# Substitutions in an antibody Fv against ribosomal protein bL21

The target is bacterial large ribosomal subunit protein bL21: MYAICNLKGHQVKVRPDETIKVQYRGDTKPGDIIVLDDILLLHNGKELKIGKPTVSAKVHAKVVEHGRDPKVIVFRKKKRTEYKKHKGHKQWFTLLHIEKIEAN

The starting Fv, numbered sequentially along each chain: VH: EVQLVESGGDLVKPGGSLKLSCAASGFDFSDYAMSWVRQTPDKRLEWVATIRVYESRTYYPDSVKGRFTISRDNAKNTLYLQMSSLKSEDSAMYYCARIEFELGLAFDYWGQGTLVTVSA VL: DIVMTQSPSSLTVTAGEKVTMSCTSSQSLYDEELNQNFLTWYQQKPGQPPKVLIYWADNRASGVPDRFTGSGSGTDFTLTISSVQAEDLAVYYCQNFLDDTYTFGGGTKLELK

In silico complex, binder last:
Amino acid sequence: MYAICNLKGHQVKVRPDETIKVQYRGDTKPGDIIVLDDILLLHNGKELKIGKPTVSAKVHAKVVEHGRDPKVIVFRKKKRTEYKKHKGHKQWFTLLHIEKIEAN
Amino acid sequence: EVQLVESGGDLVKPGGSLKLSCAASGFDFSDYAMSWVRQTPDKRLEWVATIRVYESRTYYPDSVKGRFTISRDNAKNTLYLQMSSLKSEDSAMYYCARIEFELGLAFDYWGQGTLVTVSA
Amino acid sequence: DIVMTQSPSSLTVTAGEKVTMSCTSSQSLYDEELNQNFLTWYQQKPGQPPKVLIYWADNRASGVPDRFTGSGSGTDFTLTISSVQAEDLAVYYCQNFLDDTYTFGGGTKLELK
Repeated sequence: MYAICNLKGHQVKVRPDETIKVQYRGDTKPGDIIVLDDILLLHNGKELKIGKPTVSAKVHAKVVEHGRDPKVIVFRKKKRTEYKKHKGHKQWFTLLHIEKIEAN
Repeated sequence: EVQLVESGGDLVKPGGSLKLSCAASGFDFSDYAMSWVRQTPDKRLEWVATIRVYESRTYYPDSVKGRFTISRDNAKNTLYLQMSSLKSEDSAMYYCARIEFELGLAFDYWGQGTLVTVSA
Repeated sequence: DIVMTQSPSSLTVTAGEKVTMSCTSSQSLYDEELNQNFLTWYQQKPGQPPKVLIYWADNRASGVPDRFTGSGSGTDFTLTISSVQAEDLAVYYCQNFLDDTYTFGGGTKLELK
């Protein structure tokens, strides 16, 4: 069983008991249970349900940890002098444990 | 009630090895990043190692990198510190500590410590 | 390497006095995304492990009396005890978090006359 969730314009595949990394959710704390209900696609093991635009399903996730990725160095192919001035960009993330996928 | 109980501190010779353990209870151990912090005889505090939840990533200061390895067994609620190539400057009280993001990634719970002495 | 400097190294005061101690970082501890400073104050009483006193530079941990106040931002931080009590005899440490590493200050020892 798996689902495809839309999380602020990013599509994320999730399975029960899986841990995923998403964009920082500053309104949450470790231990919170959140519900993802913007479900684009659900495979229940037998059939595939495709949203029009969404499937009637809910993903229950536990917030495990907030963390930060290492600096991301964005290399852009423009004028040569601009390459040499790029800087790292640090971003916070939220770690979610998928507790269950509820189909309805 | 959160409890952290360290064990495995001993007297060892320079160049020796030692493995410390920390038994955790009273919280969901697998959900927390954990650290070892040591206090030297002059009362200075020094962070030694961190293990995160995310991909079990580990972090060390240069003073112990390559000599110390932090690990965890979530099934046993136990944190470990494997120490090798021990030096006299590694002599300290070793604390197990829990990291809490909501407290600014501070060490919100500490054990009572286990004493490591490195002496010829 | 980041440097954390605490001053003074020790203080001897009379009960009821106001005390101020400082912690200075060689690099800014401010995180723009979180709008917080990664500065923690610990209190360590004799024979005990440290305990969190102040987190995010200016937030009291649970159970910490109102006489303890953290302040500052960026590189300069202050811990103030408005009226020292006998039970406040301890060593106070500041600690940062930067680039996935932790650094402690050298400590400020508080004693009563």

All structures here are computed rather than measured, so every effect on binding is a prediction.

## VH Val53Ile and Arg57Tyr

VH Val53Ile with Arg57Tyr, both in CDR-H2, ranks better than the start and becomes the incumbent. The longer VH Ile53 keeps the backbone hydrogen bond to target Glu65 and trades contact with target Val64 for Pro30. VH Arg57 only grazed target Pro70, and the tyrosine finds no lasting partner. Nearby, VH Asp28 loses its salt bridge to target Lys62. Repacking around Pro30 may explain the gain, though neither substitution is tested alone.

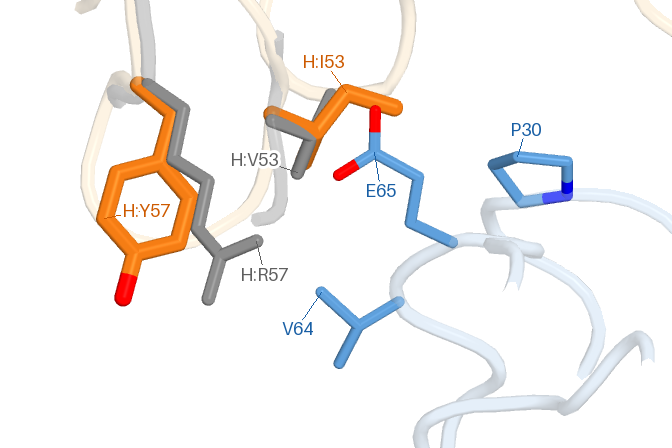
VH Val53Ile and Arg57Tyr with target Pro30, Val64 and Glu65; old side chains are gray, new ones orange and target residues blue. Each close-up shows one of several predicted models, with close polar atoms joined by dashes; the text counts only contacts that most of the models share.

## VH Phe101His and VL Asp99Tyr

Pairing VH Phe101His with VL Asp99Tyr ranks far worse. In the incumbent, VH Phe101 of CDR-H3 rests against target Tyr24, His66 and Trp92, while VL Asp99 of CDR-L3 forms a salt bridge with target Lys90. The variant cannot be placed reliably, so there are no new contacts to explain the drop.

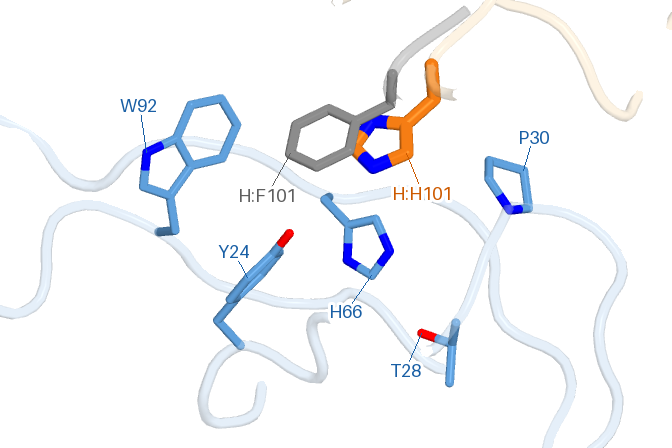
VH Phe101His with target Tyr24, His66 and Trp92.

## VH Asp31Phe, Phe101Leu and Leu105Val, with VL Phe38Ala

The predicted effect of VH Asp31Phe, Phe101Leu and Leu105Val with VL Phe38Ala is strongly negative. VH Asp31 in CDR-H1 loses the charge that paired with target Lys62, and the other three substitutions shrink side chains around target Trp92. Thinner packing there is a plausible cause, although the pose is uncertain.

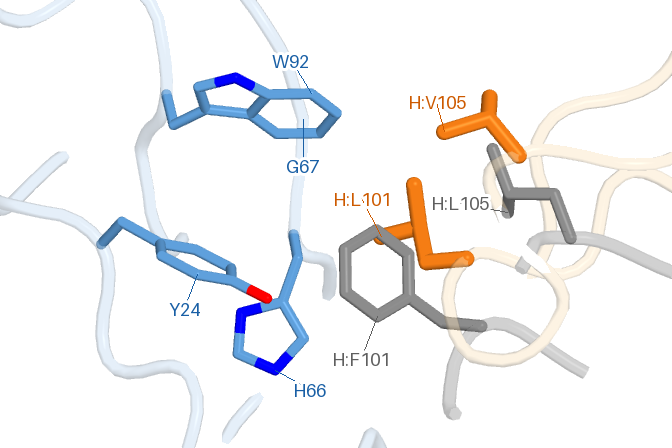
VH Phe101Leu and Leu105Val with target Tyr24, His66 and Trp92.

## VH Arg52Lys and Phe101His

With VH Arg52Lys and Phe101His, the design ranks far below the incumbent. VH Arg52 in CDR-H2 makes a salt bridge to target Glu65 and a hydrogen bond to the backbone of target His66. Lysine keeps the charge and histidine keeps a ring, yet no dependable complex emerges, and the cause remains open.

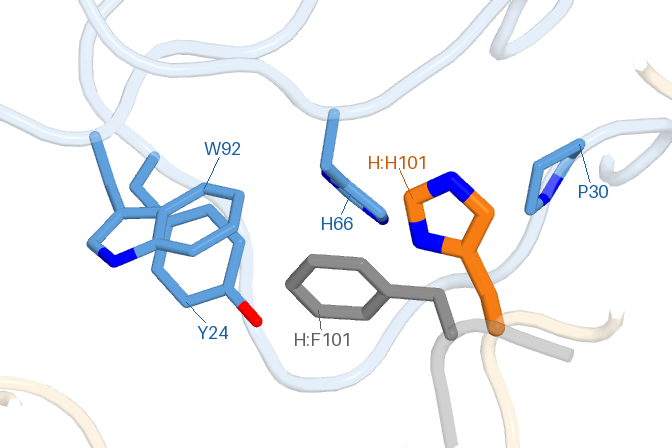
VH Phe101His with target Tyr24, Pro30, His66 and Trp92.

## VH Tyr54Arg and Phe101Ile, with VL Asp31Val

Combining VH Tyr54Arg and Phe101Ile with VL Asp31Val has a large negative predicted effect. VH Tyr54 lies across target Thr19, Val64 and Leu95, a mostly nonpolar patch that may suit arginine poorly. In CDR-L1, valine cannot reproduce the salt bridge from VL Asp31 to target Arg68 or its hydrogen bond to target Trp92. Without a trustworthy pose, these explanations remain inferences.

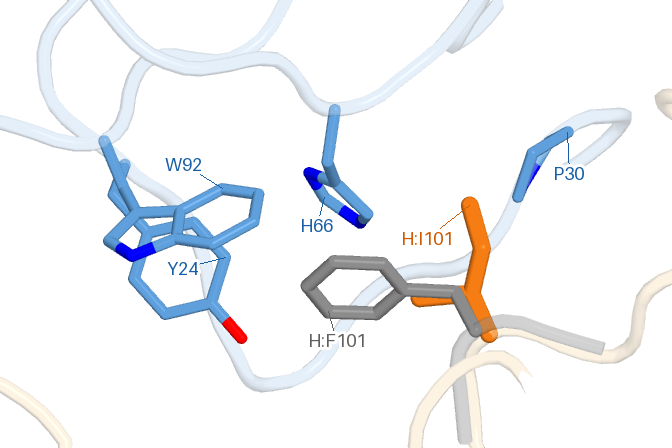
VH Phe101Ile with target Tyr24, His66 and Trp92, overlaid on the incumbent's pose.

## VH Asp31Asn and Arg52Gly, with VL Glu33Gly

The variant carrying VH Asp31Asn, VH Arg52Gly and VL Glu33Gly ranks much worse. Asparagine removes the charge facing target Lys62, while the glycines delete the VH side chain that meets target Glu65 and the VL side chain lying on target Gln91 and Trp92. Lost contacts and looser loops could both contribute, but the binding mode is unresolved.

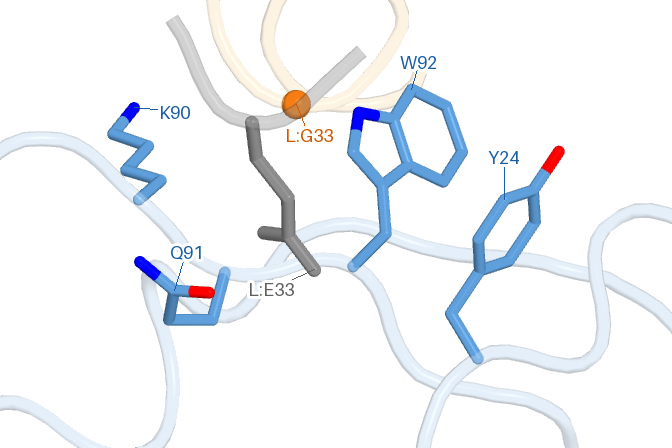
VL Glu33Gly with target Lys90, Gln91 and Trp92.

## VH Asp31Gly, Phe101Tyr and Glu102Asp

For VH Asp31Gly, Phe101Tyr and Glu102Asp, the predicted effect is sharply negative. Glycine strips away a side chain touching target Pro30 and Lys62, tyrosine adds a hydroxyl to the ring beside target Tyr24 and His66, and aspartate shortens the reach toward target Lys29. Any of these might be responsible, and the model is too uncertain to separate them.

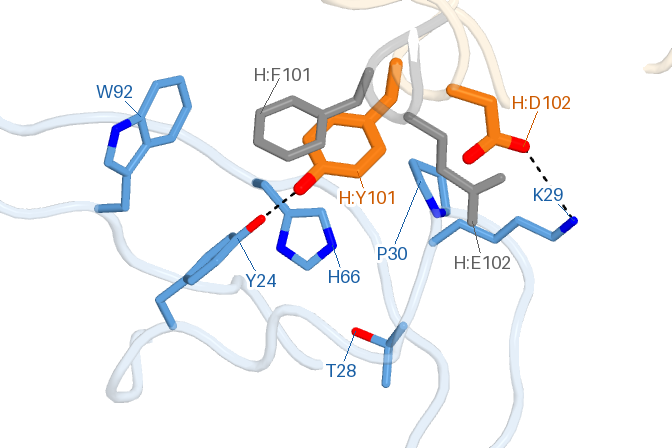
VH Phe101Tyr and Glu102Asp with target Tyr24, Lys29 and His66.

## VH Arg52Lys, with VL Asp31Trp, Glu32Tyr and Phe38Met

VH Arg52Lys together with VL Asp31Trp, Glu32Tyr and Phe38Met ranks far worse. VL Glu32 has no stable partner, but VL Asp31 and Phe38 both touch target Trp92. I suspect a bulky tryptophan fits badly where a small acid paired with target Arg68, though there is no credible pose to check.

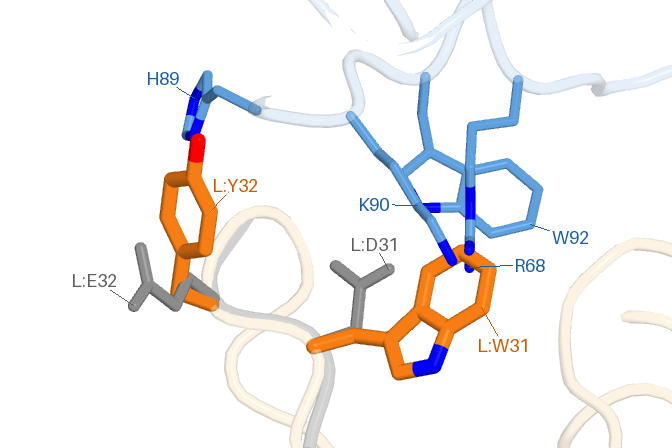
VL Asp31Trp and Glu32Tyr with target Arg68, Lys90 and Trp92, overlaid on the incumbent's pose.

## VH Tyr54His and Phe101Tyr

A strongly negative predicted effect follows from VH Tyr54His and Phe101Tyr. Histidine offers target Val64 and Leu95 a smaller, more polar face, and the new hydroxyl at VH 101 may be hard to accommodate. Both positions stay aromatic, yet the Fv finds no convincing placement.

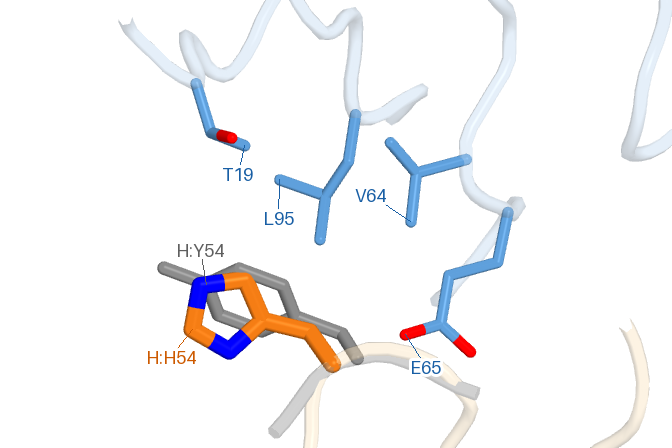
VH Tyr54His with target Thr19, Val64, Glu65 and Leu95.

## VL Glu32Gln and Glu33Ile

VL Glu32Gln and Glu33Ile, neighbors in CDR-L1, together rank much worse. Of the original pair, only VL Glu33 steadily engages the target, hydrogen bonding to the backbone of target Trp92. An isoleucine side chain cannot do that, making it the likelier cause, although it is not isolated and the new pose is unreliable.

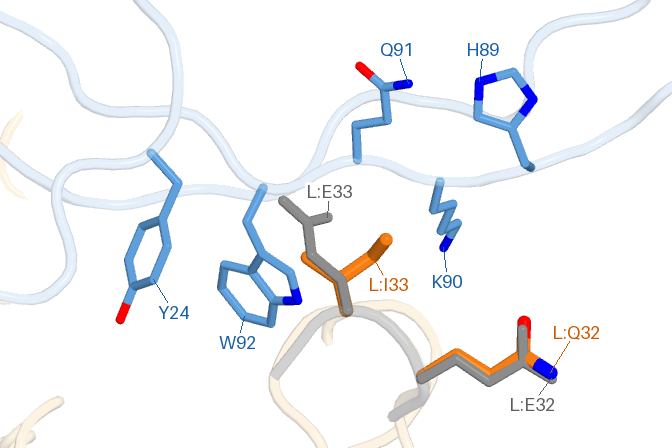
VL Glu32Gln and Glu33Ile with target Lys90, Gln91 and Trp92.

## VH Arg52Leu and Phe101Tyr

The ranking is far worse with VH Arg52Leu and Phe101Tyr. Leucine cannot make the arginine's polar contacts to target Glu65 and His66, and the complex is poorly defined. Every variant with VH Tyr101 has fallen steeply, but always alongside other substitutions.

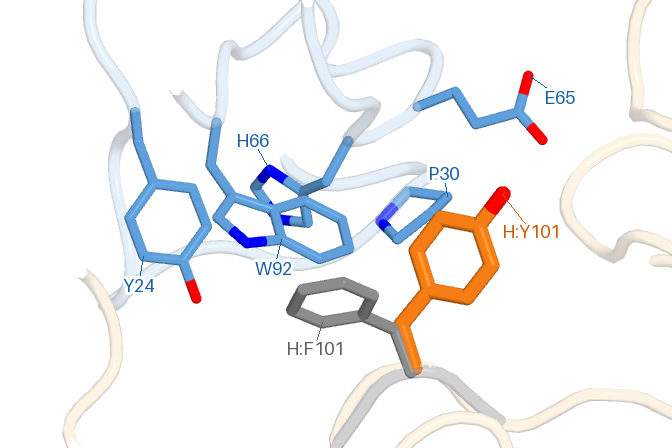
VH Phe101Tyr with target Tyr24, Glu65 and His66, overlaid on the incumbent's pose.

## VH Arg52Gly, Ile53Val and Tyr54Phe, with VL Asp31Gln

Taken together, VH Arg52Gly, Ile53Val and Tyr54Phe with VL Asp31Gln have a heavily negative predicted effect. They trim three consecutive CDR-H2 side chains and remove the charged partners of target Glu65 and Arg68. Weakening both sites at once could explain why no clear binding mode appears.

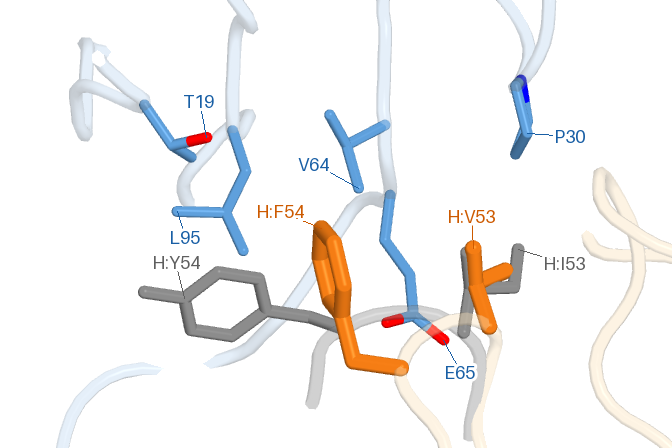
VH Ile53Val and Tyr54Phe with target Pro30, Val64 and Leu95, overlaid on the incumbent's pose.

## VH Asp31Asn, Tyr57Arg and Phe101His, with VL Asp99Tyr

VH Asp31Asn, Tyr57Arg and Phe101His with VL Asp99Tyr ranks better, and all four pass into the new incumbent. VH His101 leaves target Trp92 but stays against target Tyr24 and His66, adding a hydrogen bond to Tyr24. VH Asn31 still touches target Pro30. The salt bridges to target Lys62 and Lys90 disappear, while VL Glu33 now reaches Lys90 and the backbone of target Gln91. Neither VH Arg57 nor VL Tyr99 holds a steady contact.

VH Phe101His and VL Asp99Tyr ranked far worse as a pair, so the background at VH 31, VH 57 or both matters. The contacts do not show why.

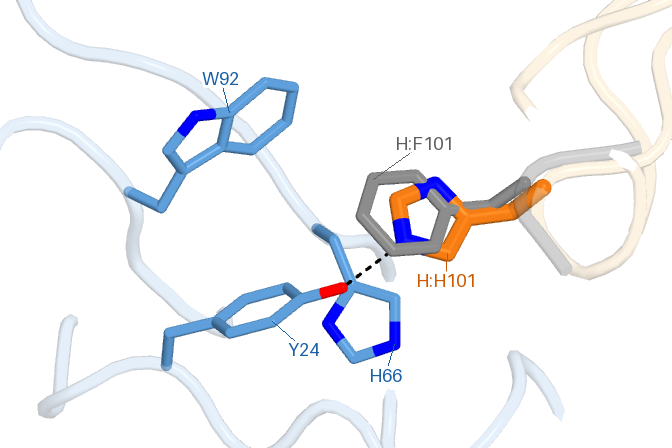
VH Phe101His with target Tyr24, His66 and Trp92.

## VH Asn31Asp and VL Tyr102Ile

The predicted effect of VH Asn31Asp with VL Tyr102Ile is negative, and the incumbent stands. VH Asp31 regains its salt bridge to target Lys62, while VL 102 in CDR-L3 has no persistent target contact in either form. The tyrosine may support the loops indirectly, or the bridge may not repay the cost of desolvating its charges.

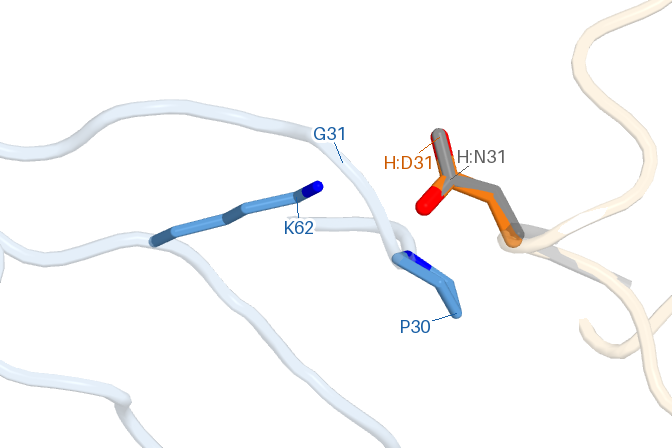
VH Asn31Asp with target Pro30, Gly31 and Lys62.

## VH Arg52Lys and Leu105Phe, with VL Leu98Gln

With VH Arg52Lys, VH Leu105Phe and VL Leu98Gln, the variant ranks better and replaces the incumbent. Both leucines only brushed the target. Now VH Phe105 in CDR-H3 packs against target Trp92, and VL Gln98 in CDR-L3 hydrogen bonds to target Arg68. VH His101 exchanges its hydrogen bond to target Tyr24 for bonds to the backbone of target Gly26 and Thr28. VH Lys52 still touches target Glu65 but loses the arginine's salt bridge and hydrogen bond. The new contacts plausibly outweigh that loss, though no single substitution can take the credit.

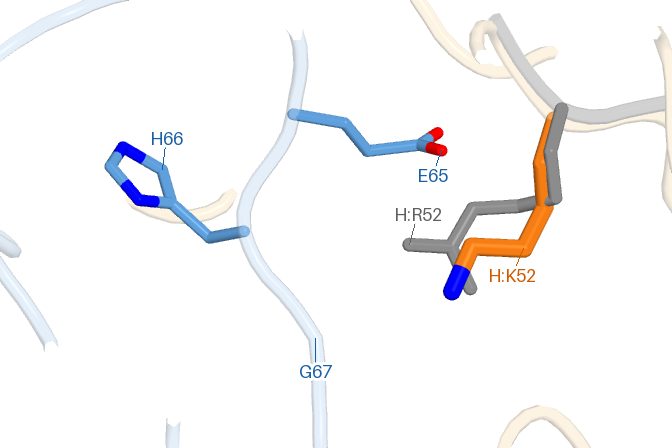
VH Arg52Lys with target Glu65, His66 and Gly67.

## The combined substitutions

This last incumbent is the best overall and ranks far better than the start: VH: EVQLVESGGDLVKPGGSLKLSCAASGFDFSNYAMSWVRQTPDKRLEWVATIKIYESRTYYPDSVKGRFTISRDNAKNTLYLQMSSLKSEDSAMYYCARIEHELGFAFDYWGQGTLVTVSA VL: DIVMTQSPSSLTVTAGEKVTMSCTSSQSLYDEELNQNFLTWYQQKPGQPPKVLIYWADNRASGVPDRFTGSGSGTDFTLTISSVQAEDLAVYYCQNFQYDTYTFGGGTKLELK

It carries VH Asp31Asn, Arg52Lys, Val53Ile, Phe101His and Leu105Phe, plus VL Leu98Gln and Asp99Tyr. In its confidently modeled interface, VL Tyr99 hydrogen bonds to target Arg68 and lies along target Pro70 and Lys71, and VH Glu102 forms a salt bridge with target Lys29.

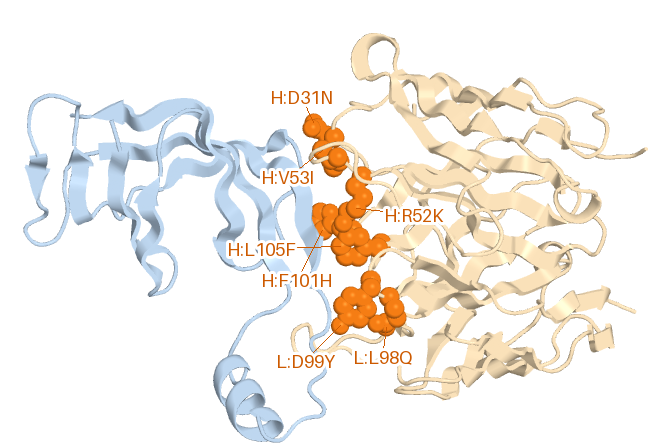
The final complex, with the target pale blue, the binder pale orange and side chains that differ from the start as orange spheres.

## What this target wants from a binder

The predictions favor surrounding target Trp92 with hydrophobic side chains, here VH Phe105, VL Leu34 and VL Phe38, with acids at VL 31 and 33 supplying hydrogen bonds. Target Arg68 suits an acid and polar partners, here VL Asp31, Gln98 and Tyr99.

Along the strand bearing target Val64 and Glu65, the favored arrangement is a long basic residue at VH 52, isoleucine at VH 53 and tyrosine at VH 54. VH 101 takes phenylalanine or, in a suitable background, histidine, which can hydrogen bond to the target backbone.

The predictions argue against shrinking the side chains around target Trp92, removing the acids at VL 31 and 33, putting glycine or leucine at VH 52, or placing tyrosine at VH 101, although each warning rests on combined substitutions. They do not favor keeping every salt bridge, since the best design gives up those to target Lys62, Glu65 and Lys90.